User: What surface does this minibinder cover on its target, a pentapeptide repeat-containing protein from Aeromicrobium?

Target: METSWRDRLQGLSATATIKHENFAGLDLVSLEPGNYGFDRCDFCAADLRLATLDRRHFFFCDFSRTDLTGASMRGATFAGCNFTDANLTNCDLTGSTLTYVNTGGSNGVTVMTGARLKGARLNGVVAERVVGWHQQ

Starting binder: MEFSDVDNMSDEEKEELVKKMVKELKKRAGDNKEDLEEGEWFVNMYLENSDEPDLAKHILKRFEKFLKKLQ

Predicted complex (target, then binder):
Amino acid sequence: METSWRDRLQGLSATATIKHENFAGLDLVSLEPGNYGFDRCDFCAADLRLATLDRRHFFFCDFSRTDLTGASMRGATFAGCNFTDANLTNCDLTGSTLTYVNTGGSNGVTVMTGARLKGARLNGVVAERVVGWHQQ
Amino acid sequence: MEFSDVDNMSDEEKEELVKKMVKELKKRAGDNKEDLEEGEWFVNMYLENSDEPDLAKHILKRFEKFLKKLQ
């Protein structure tokens, strides 16, 4: 019997990094993961409304078409992440960092093309080499 | 403090870097549990990726920025 990803994520040690996992399309409403790190995870079209992702670190994660409405991401870091067409309406990105990883090419940049940011809290956001930043 | 010079480090040099990371984390985080947990995550991420110089450099630069916020 497989344990649900919600249960698994909420029980992880803070020092864990989840790598190469597929969360696409999953119901993760109000998720608060126990771990701080995600590397090359697929959240495409996942439902992350009202999730608590404060201070977490995401490397090379796919958030395309992800619903992050009302999610808290205060102080989070997104390096090389794809937010194409993500819904970030009313989310809290206060103090977060949207950045790149230097891979010698373009695959390490964060993409915000088509992302919806209406009502988002952006105080103190650091955006470094972000494609499509502030396109609302 | 600068953690950014990681090319071609020996195992002994990597061990010394980790000791410096832990020392600085304890100094700046004090007893704040969230700061210690996030900092320990950085140390673990460095250890897991220390043989990949580009990613290791990125992790260390983010750790330096994280430490500066702890003042």

Reply: It covers a row of strands and their neighbouring loops. The binder's second helix lies across the target's Thr17, Tyr36, His57 and Phe59, with the charged Arg55 and Lys19 on either side. Its third helix reaches the target's Val101 and Glu128. All structures and outcomes here are computed predictions, with no binding measurements behind them.

User: Call the best design so far the template. Does E38G improve on its binding?

Reply: No, predicted binding declines sharply. The binder's Glu38 rests against the target's Tyr36, forms a salt bridge with Arg55 and hydrogen-bonds to His57. Glycine has no side chain for any of that and tends to destabilize helices, which may be why the mutant has no reliable bound position.

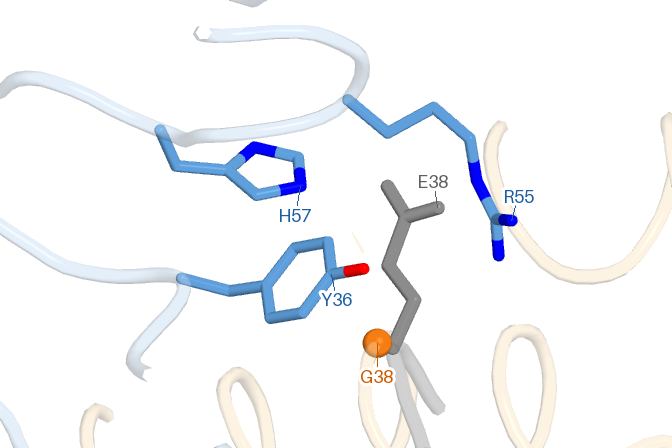
E38G beside the target's Tyr36, Arg55 and His57, with the old side chain gray, the new residue orange and target residues blue. Dashes in these pictures mark polar contacts in a single prediction; only those that persist from model to model count as bonds in the text.

User: Does binding get worse or better with D35N?

Reply: Much better, by prediction, and this mutant becomes the template. The binder's Asp35 had a salt bridge to the target's Arg55, where Asn35 makes a hydrogen bond. The binder's Glu38 now also leans on Arg55, and its Met45 on the target's Asp39. Perhaps having less negative charge crowded around that arginine helps.

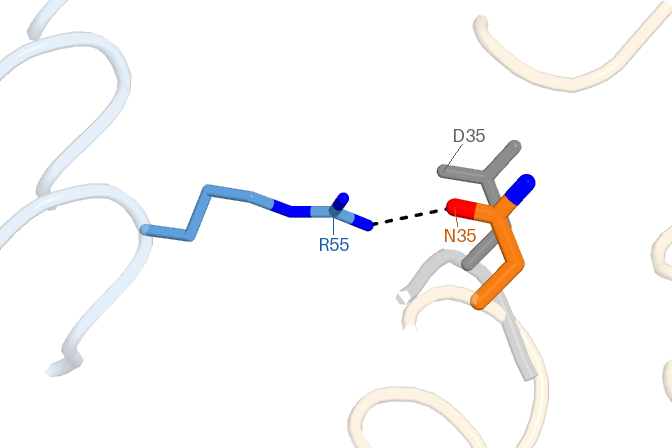
D35N beside the target's Arg55.

User: Say whether E34F/H58V hurts or helps.

Reply: It hurts predicted binding badly, leaving no dependable model of the complex. The binder's Glu34 paired with the target's Arg55, while His58 lay against the target's Phe59 and Val101 and hydrogen-bonded to the Tyr100 backbone. Neither new side chain can make those polar bonds, but the blame cannot be divided.

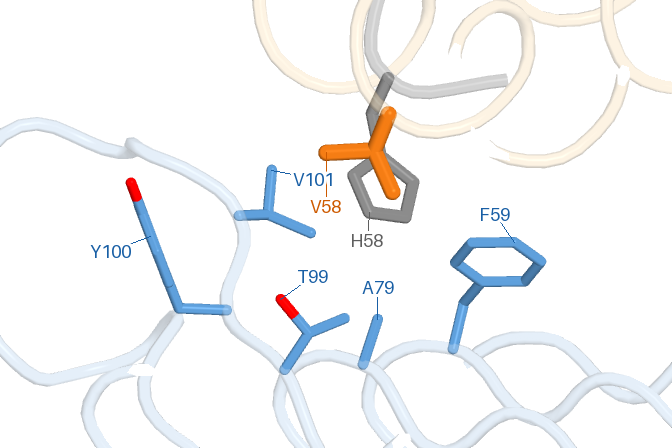
H58V among the target's Phe59, Tyr100 and Val101.

User: Which direction does affinity move with K65R?

Reply: Computed affinity stays about level, so the template keeps Lys65. Both lysine and arginine are positive, and each forms a salt bridge with the target's Glu128.

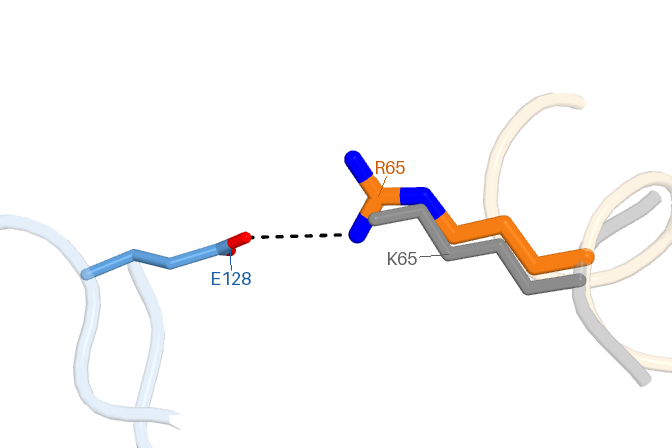
K65R beside the target's Glu128.

User: Would you expect N35W/H58V/I59L to loosen the binder's hold?

Reply: Yes, the modelled hold loosens greatly, and the binder's placement becomes uncertain. The mutations remove Asn35, which bonded to the target's Arg55, and again His58; the binder's Ile59 had no consistent target contact. Both mutants containing H58V fare poorly, but neither isolates it.

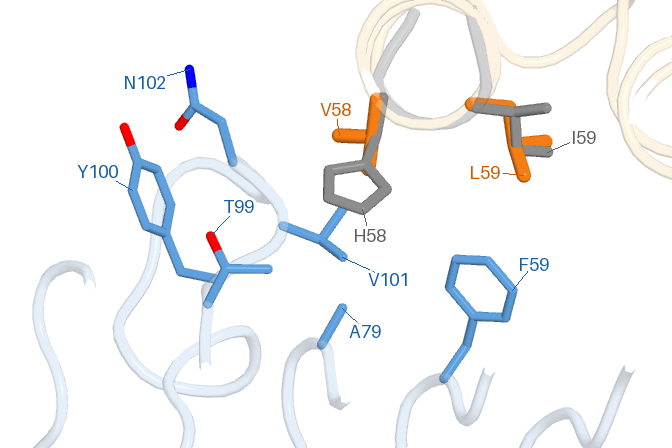
H58V/I59L laid onto the template's pose, near the target's Phe59, Val101 and Asn102.

User: Is the K69M mutant a stronger binder than the template, or a weaker one?

Reply: A weaker one, in the prediction. Neither lysine nor methionine at this binder position touches the target consistently, so the contacts do not explain the decline.

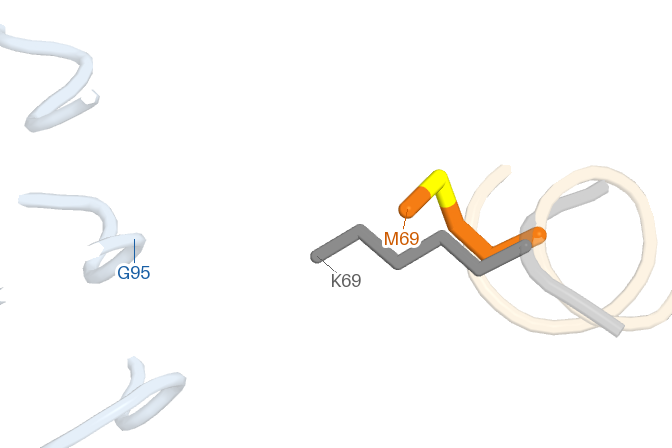
K69M with the target's Gly95.

User: Compared with the template, does N44Y/D54E/I59L improve binding?

Reply: No, expected binding falls steeply, and no convincing complex emerges. In the template, Asn44 hydrogen-bonds to the target's Thr15 and Asp54 sits against the target's Asn102. Larger replacements might fit poorly, or I59L might disturb the binder's own packing; these possibilities cannot be separated.

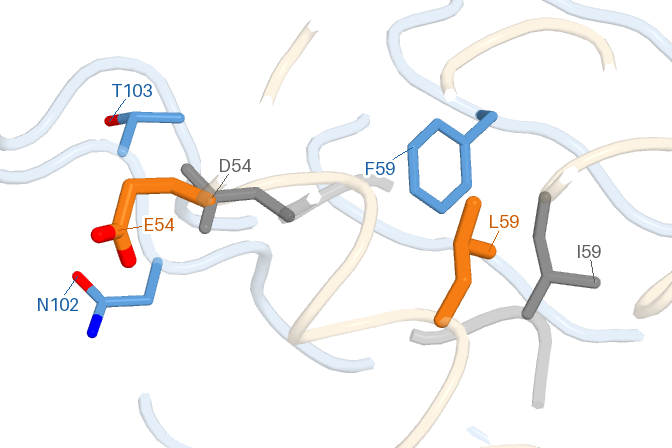
D54E/I59L with the target's Phe59, Asn102 and Thr103.

User: Is binding worse or better with E38Q?

Reply: Far worse, the prediction says, with no trustworthy placement. Glutamine is about the size of the binder's Glu38 and can still hydrogen-bond, but cannot form the salt bridge to the target's Arg55. That suggests the charge matters here, although it was dispensable at binder position 35.

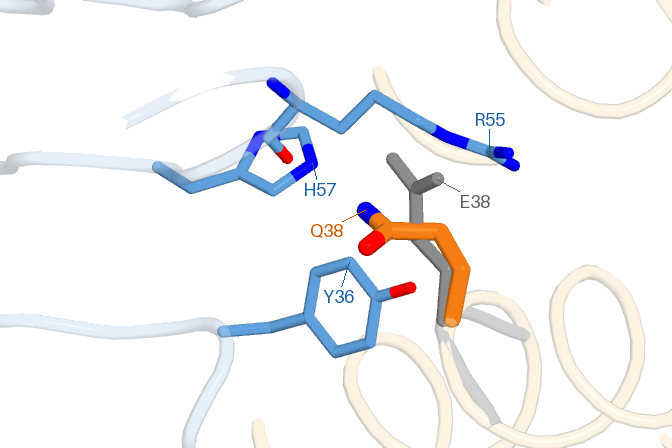
E38Q laid onto the template's pose, beside the target's Tyr36, Arg55 and His57.

User: Does M45F hurt or help?

Reply: It helps predicted binding, and Phe45 joins the template. Like the methionine, it lies against the target's Thr17, Asp39 and Phe59. Since the partners are unchanged, the gain may come from a rigid aromatic ring filling that patch better than a flexible chain.

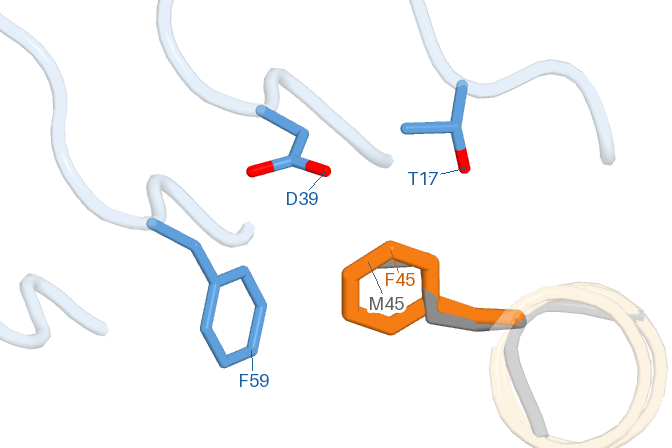
M45F against the target's Thr17, Asp39 and Phe59.

User: Which way does affinity go with E38D?

Reply: Far downward, as computed, and the binder finds no clear position. Aspartate keeps the charge of Glu38 but is a carbon shorter. Charge alone therefore seems insufficient: the side chain probably needs the length to reach the target's Tyr36, Arg55 and His57 together.

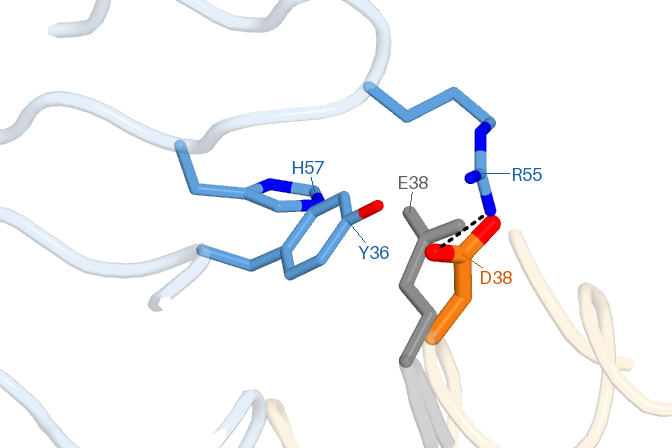
E38D beside the target's Tyr36, Arg55 and His57.

User: Would E38F/E48I loosen the hold?

Reply: Yes, it is predicted to loosen severely, with no credible bound arrangement. The binder's Glu38 and Glu48 formed salt bridges with the target's Arg55 and Lys19 respectively, and hydrophobic replacements cannot. Losing Glu38 could be enough, so this says little about Glu48.

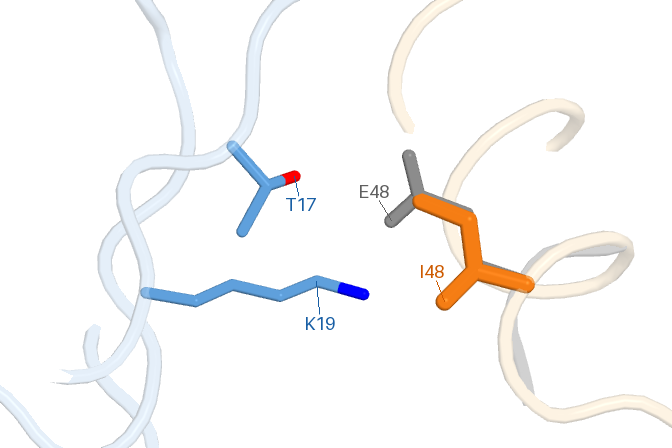
E48I laid onto the template's pose, near the target's Thr17 and Lys19.

User: Which describes R28Y/N49Y: stronger than the template, or weaker?

Reply: Stronger, as modelled, and both mutations enter the template. Asn49 had no lasting target contact, whereas Tyr49 lies against the target's Lys19 and Asp39 and hydrogen-bonds to the latter. Meanwhile the binder's Phe45 loses its contact with Asp39. Binder position 28 makes no steady contact before or after. Tyr49 offers the visible explanation, but an indirect contribution from Tyr28 remains possible.

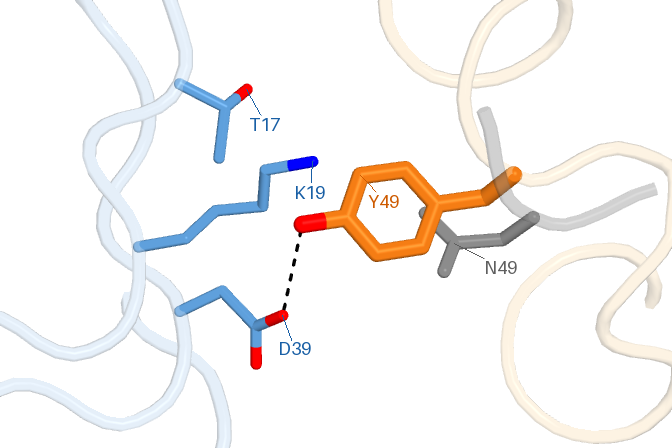
N49Y beside the target's Thr17, Lys19 and Asp39.

User: Does E38L bind better than this template?

Reply: No, predicted binding declines. The binder's Leu38 nestles against the target's Tyr36 and Arg55, but the salt bridge and the hydrogen bond to His57 are gone. Nonpolar contact apparently replaces only part of what glutamate provides.

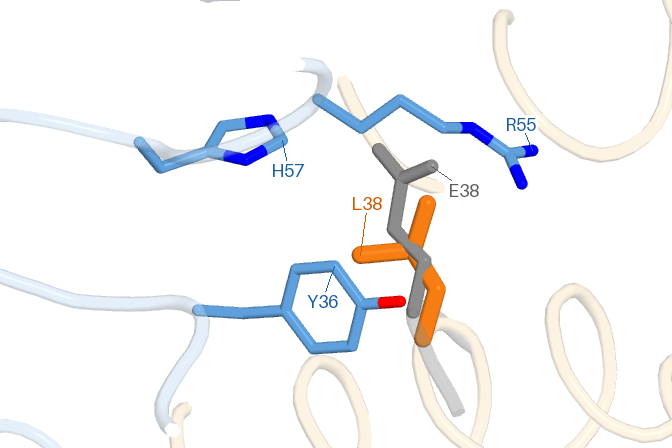
E38L beside the target's Tyr36, Arg55 and His57.

User: Does binding get worse or better with F45K/Y49S/R62D?

Reply: Most likely neither, by prediction, so the template stands. Lys45 still lies on the target's Thr17 and Phe59 and adds a salt bridge to Asp39. Ser49 gives up the tyrosine's contacts, and Asp62 loses the arginine's hydrogen bond to the target's Thr97, only grazing Thr77. The binder's Glu52 pairs with the target's Arg40 but also nears the like-charged Asp39. Gains and losses plausibly cancel.

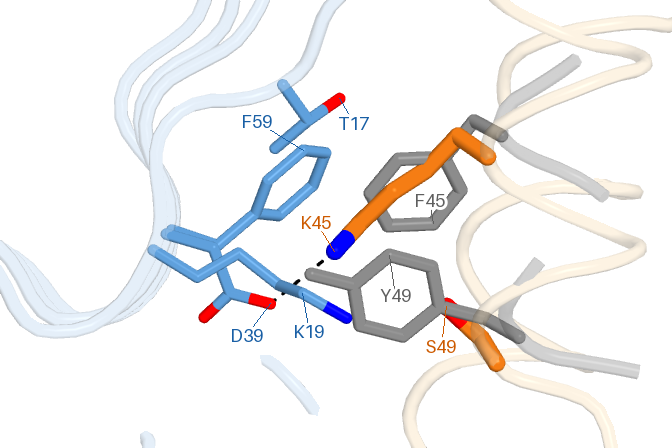
F45K/Y49S with the target's Thr17, Lys19, Asp39 and Phe59.

User: Say whether E40Y hurts or helps.

Reply: Neither, as computed, and it is not adopted. Binder position 40 only brushes the target's Thr15 with either side chain, so there is probably little to gain or lose.

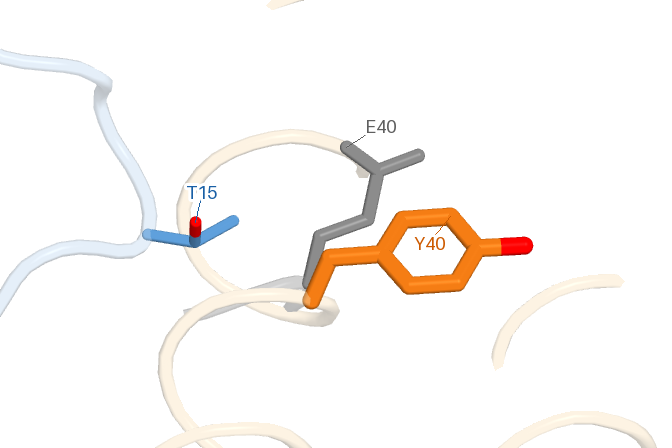
E40Y near the target's Thr15.

User: Where does affinity move with D54N?

Reply: Downward, in the prediction. In this template Asp54 just skims the target's Val101, Asn102 and Thr103. Asn54 settles against Asn102 and hydrogen-bonds to its backbone, while the binder's Glu34 stops packing against the target's Arg55. The contacts do not clearly explain the decline; an added hydrogen bond is no guarantee of improvement.

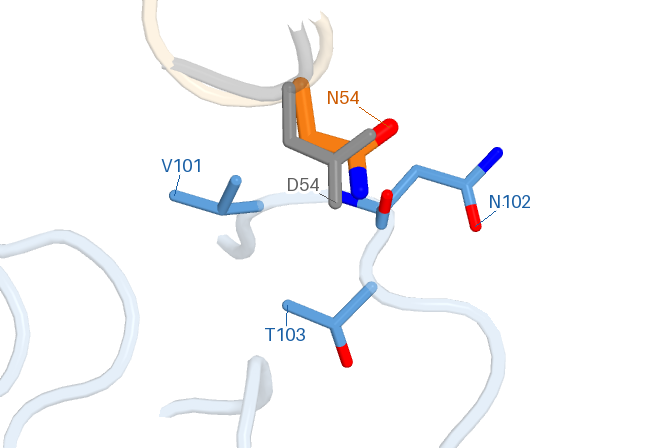
D54N beside the target's Val101, Asn102 and Thr103.

User: Would you expect E40Y/Y49N/H58A to loosen the hold?

Reply: No, the predicted hold tightens, and this becomes the template. Tyr40 still only brushes the target's Thr15, and the restored Asn49 scarcely reaches Lys19 and Asp39. Ala58 keeps contact with the target's Val101 but gives up Phe59 and the Tyr100 backbone. Elsewhere, the binder's Phe45 regains the target's Asp39, and its Glu34 and Asn44 gain hydrogen bonds to the target's Tyr36 and Thr15. Smaller side chains may let the helices settle differently. E40Y alone was neutral, which points to the other mutations or the combination.

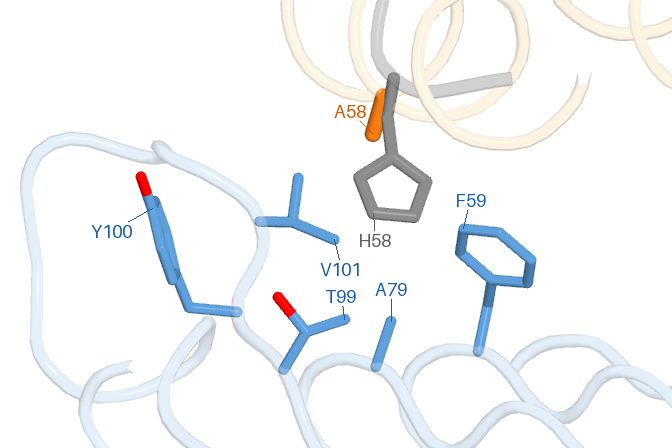
H58A among the target's Phe59, Tyr100 and Val101.

User: Which design is best overall, and what does this target want?

Reply: The best carries R28Y/D35N/E40Y/M45F/H58A. It is predicted to bind far better than the start, with a confidently modelled interface.

Its sequence: MEFSDVDNMSDEEKEELVKKMVKELKKYAGDNKENLEEGYWFVNFYLENSDEPDLAKAILKRFEKFLKKLQ

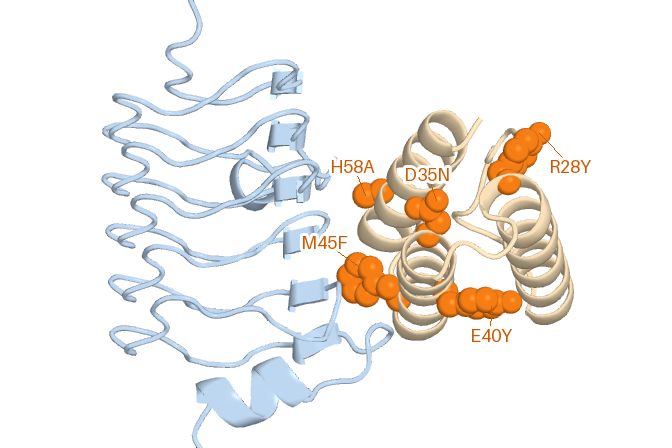
The whole final complex, with the target pale blue, the binder pale orange and side chains that differ from the start as orange spheres.

The predictions favor an interface carried mainly by the binder's second helix. The clearest preference is glutamate at 38, apparently for the charge and reach to engage the target's Tyr36, Arg55 and His57. They also favor neutral asparagine over aspartate at binder position 35, and phenylalanine over methionine at 45, on the target's Thr17 and Phe59.

The binder's aromatic Trp41 and Phe42 cover the area around the target's His57, and its Glu48, Glu52 and Arg62 pair with the target's Lys19, Arg40 and Glu128 respectively, though no mutant isolates their contributions. Alanine is accommodated at binder position 58, at least in the final combination.

Above all, the predictions argue against replacing the binder's Glu38, even with glutamine or aspartate. They also disfavor D54N, K69M, and the combinations that put bulky aromatics at binder positions 34, 35 or 44, where the best design keeps polar side chains.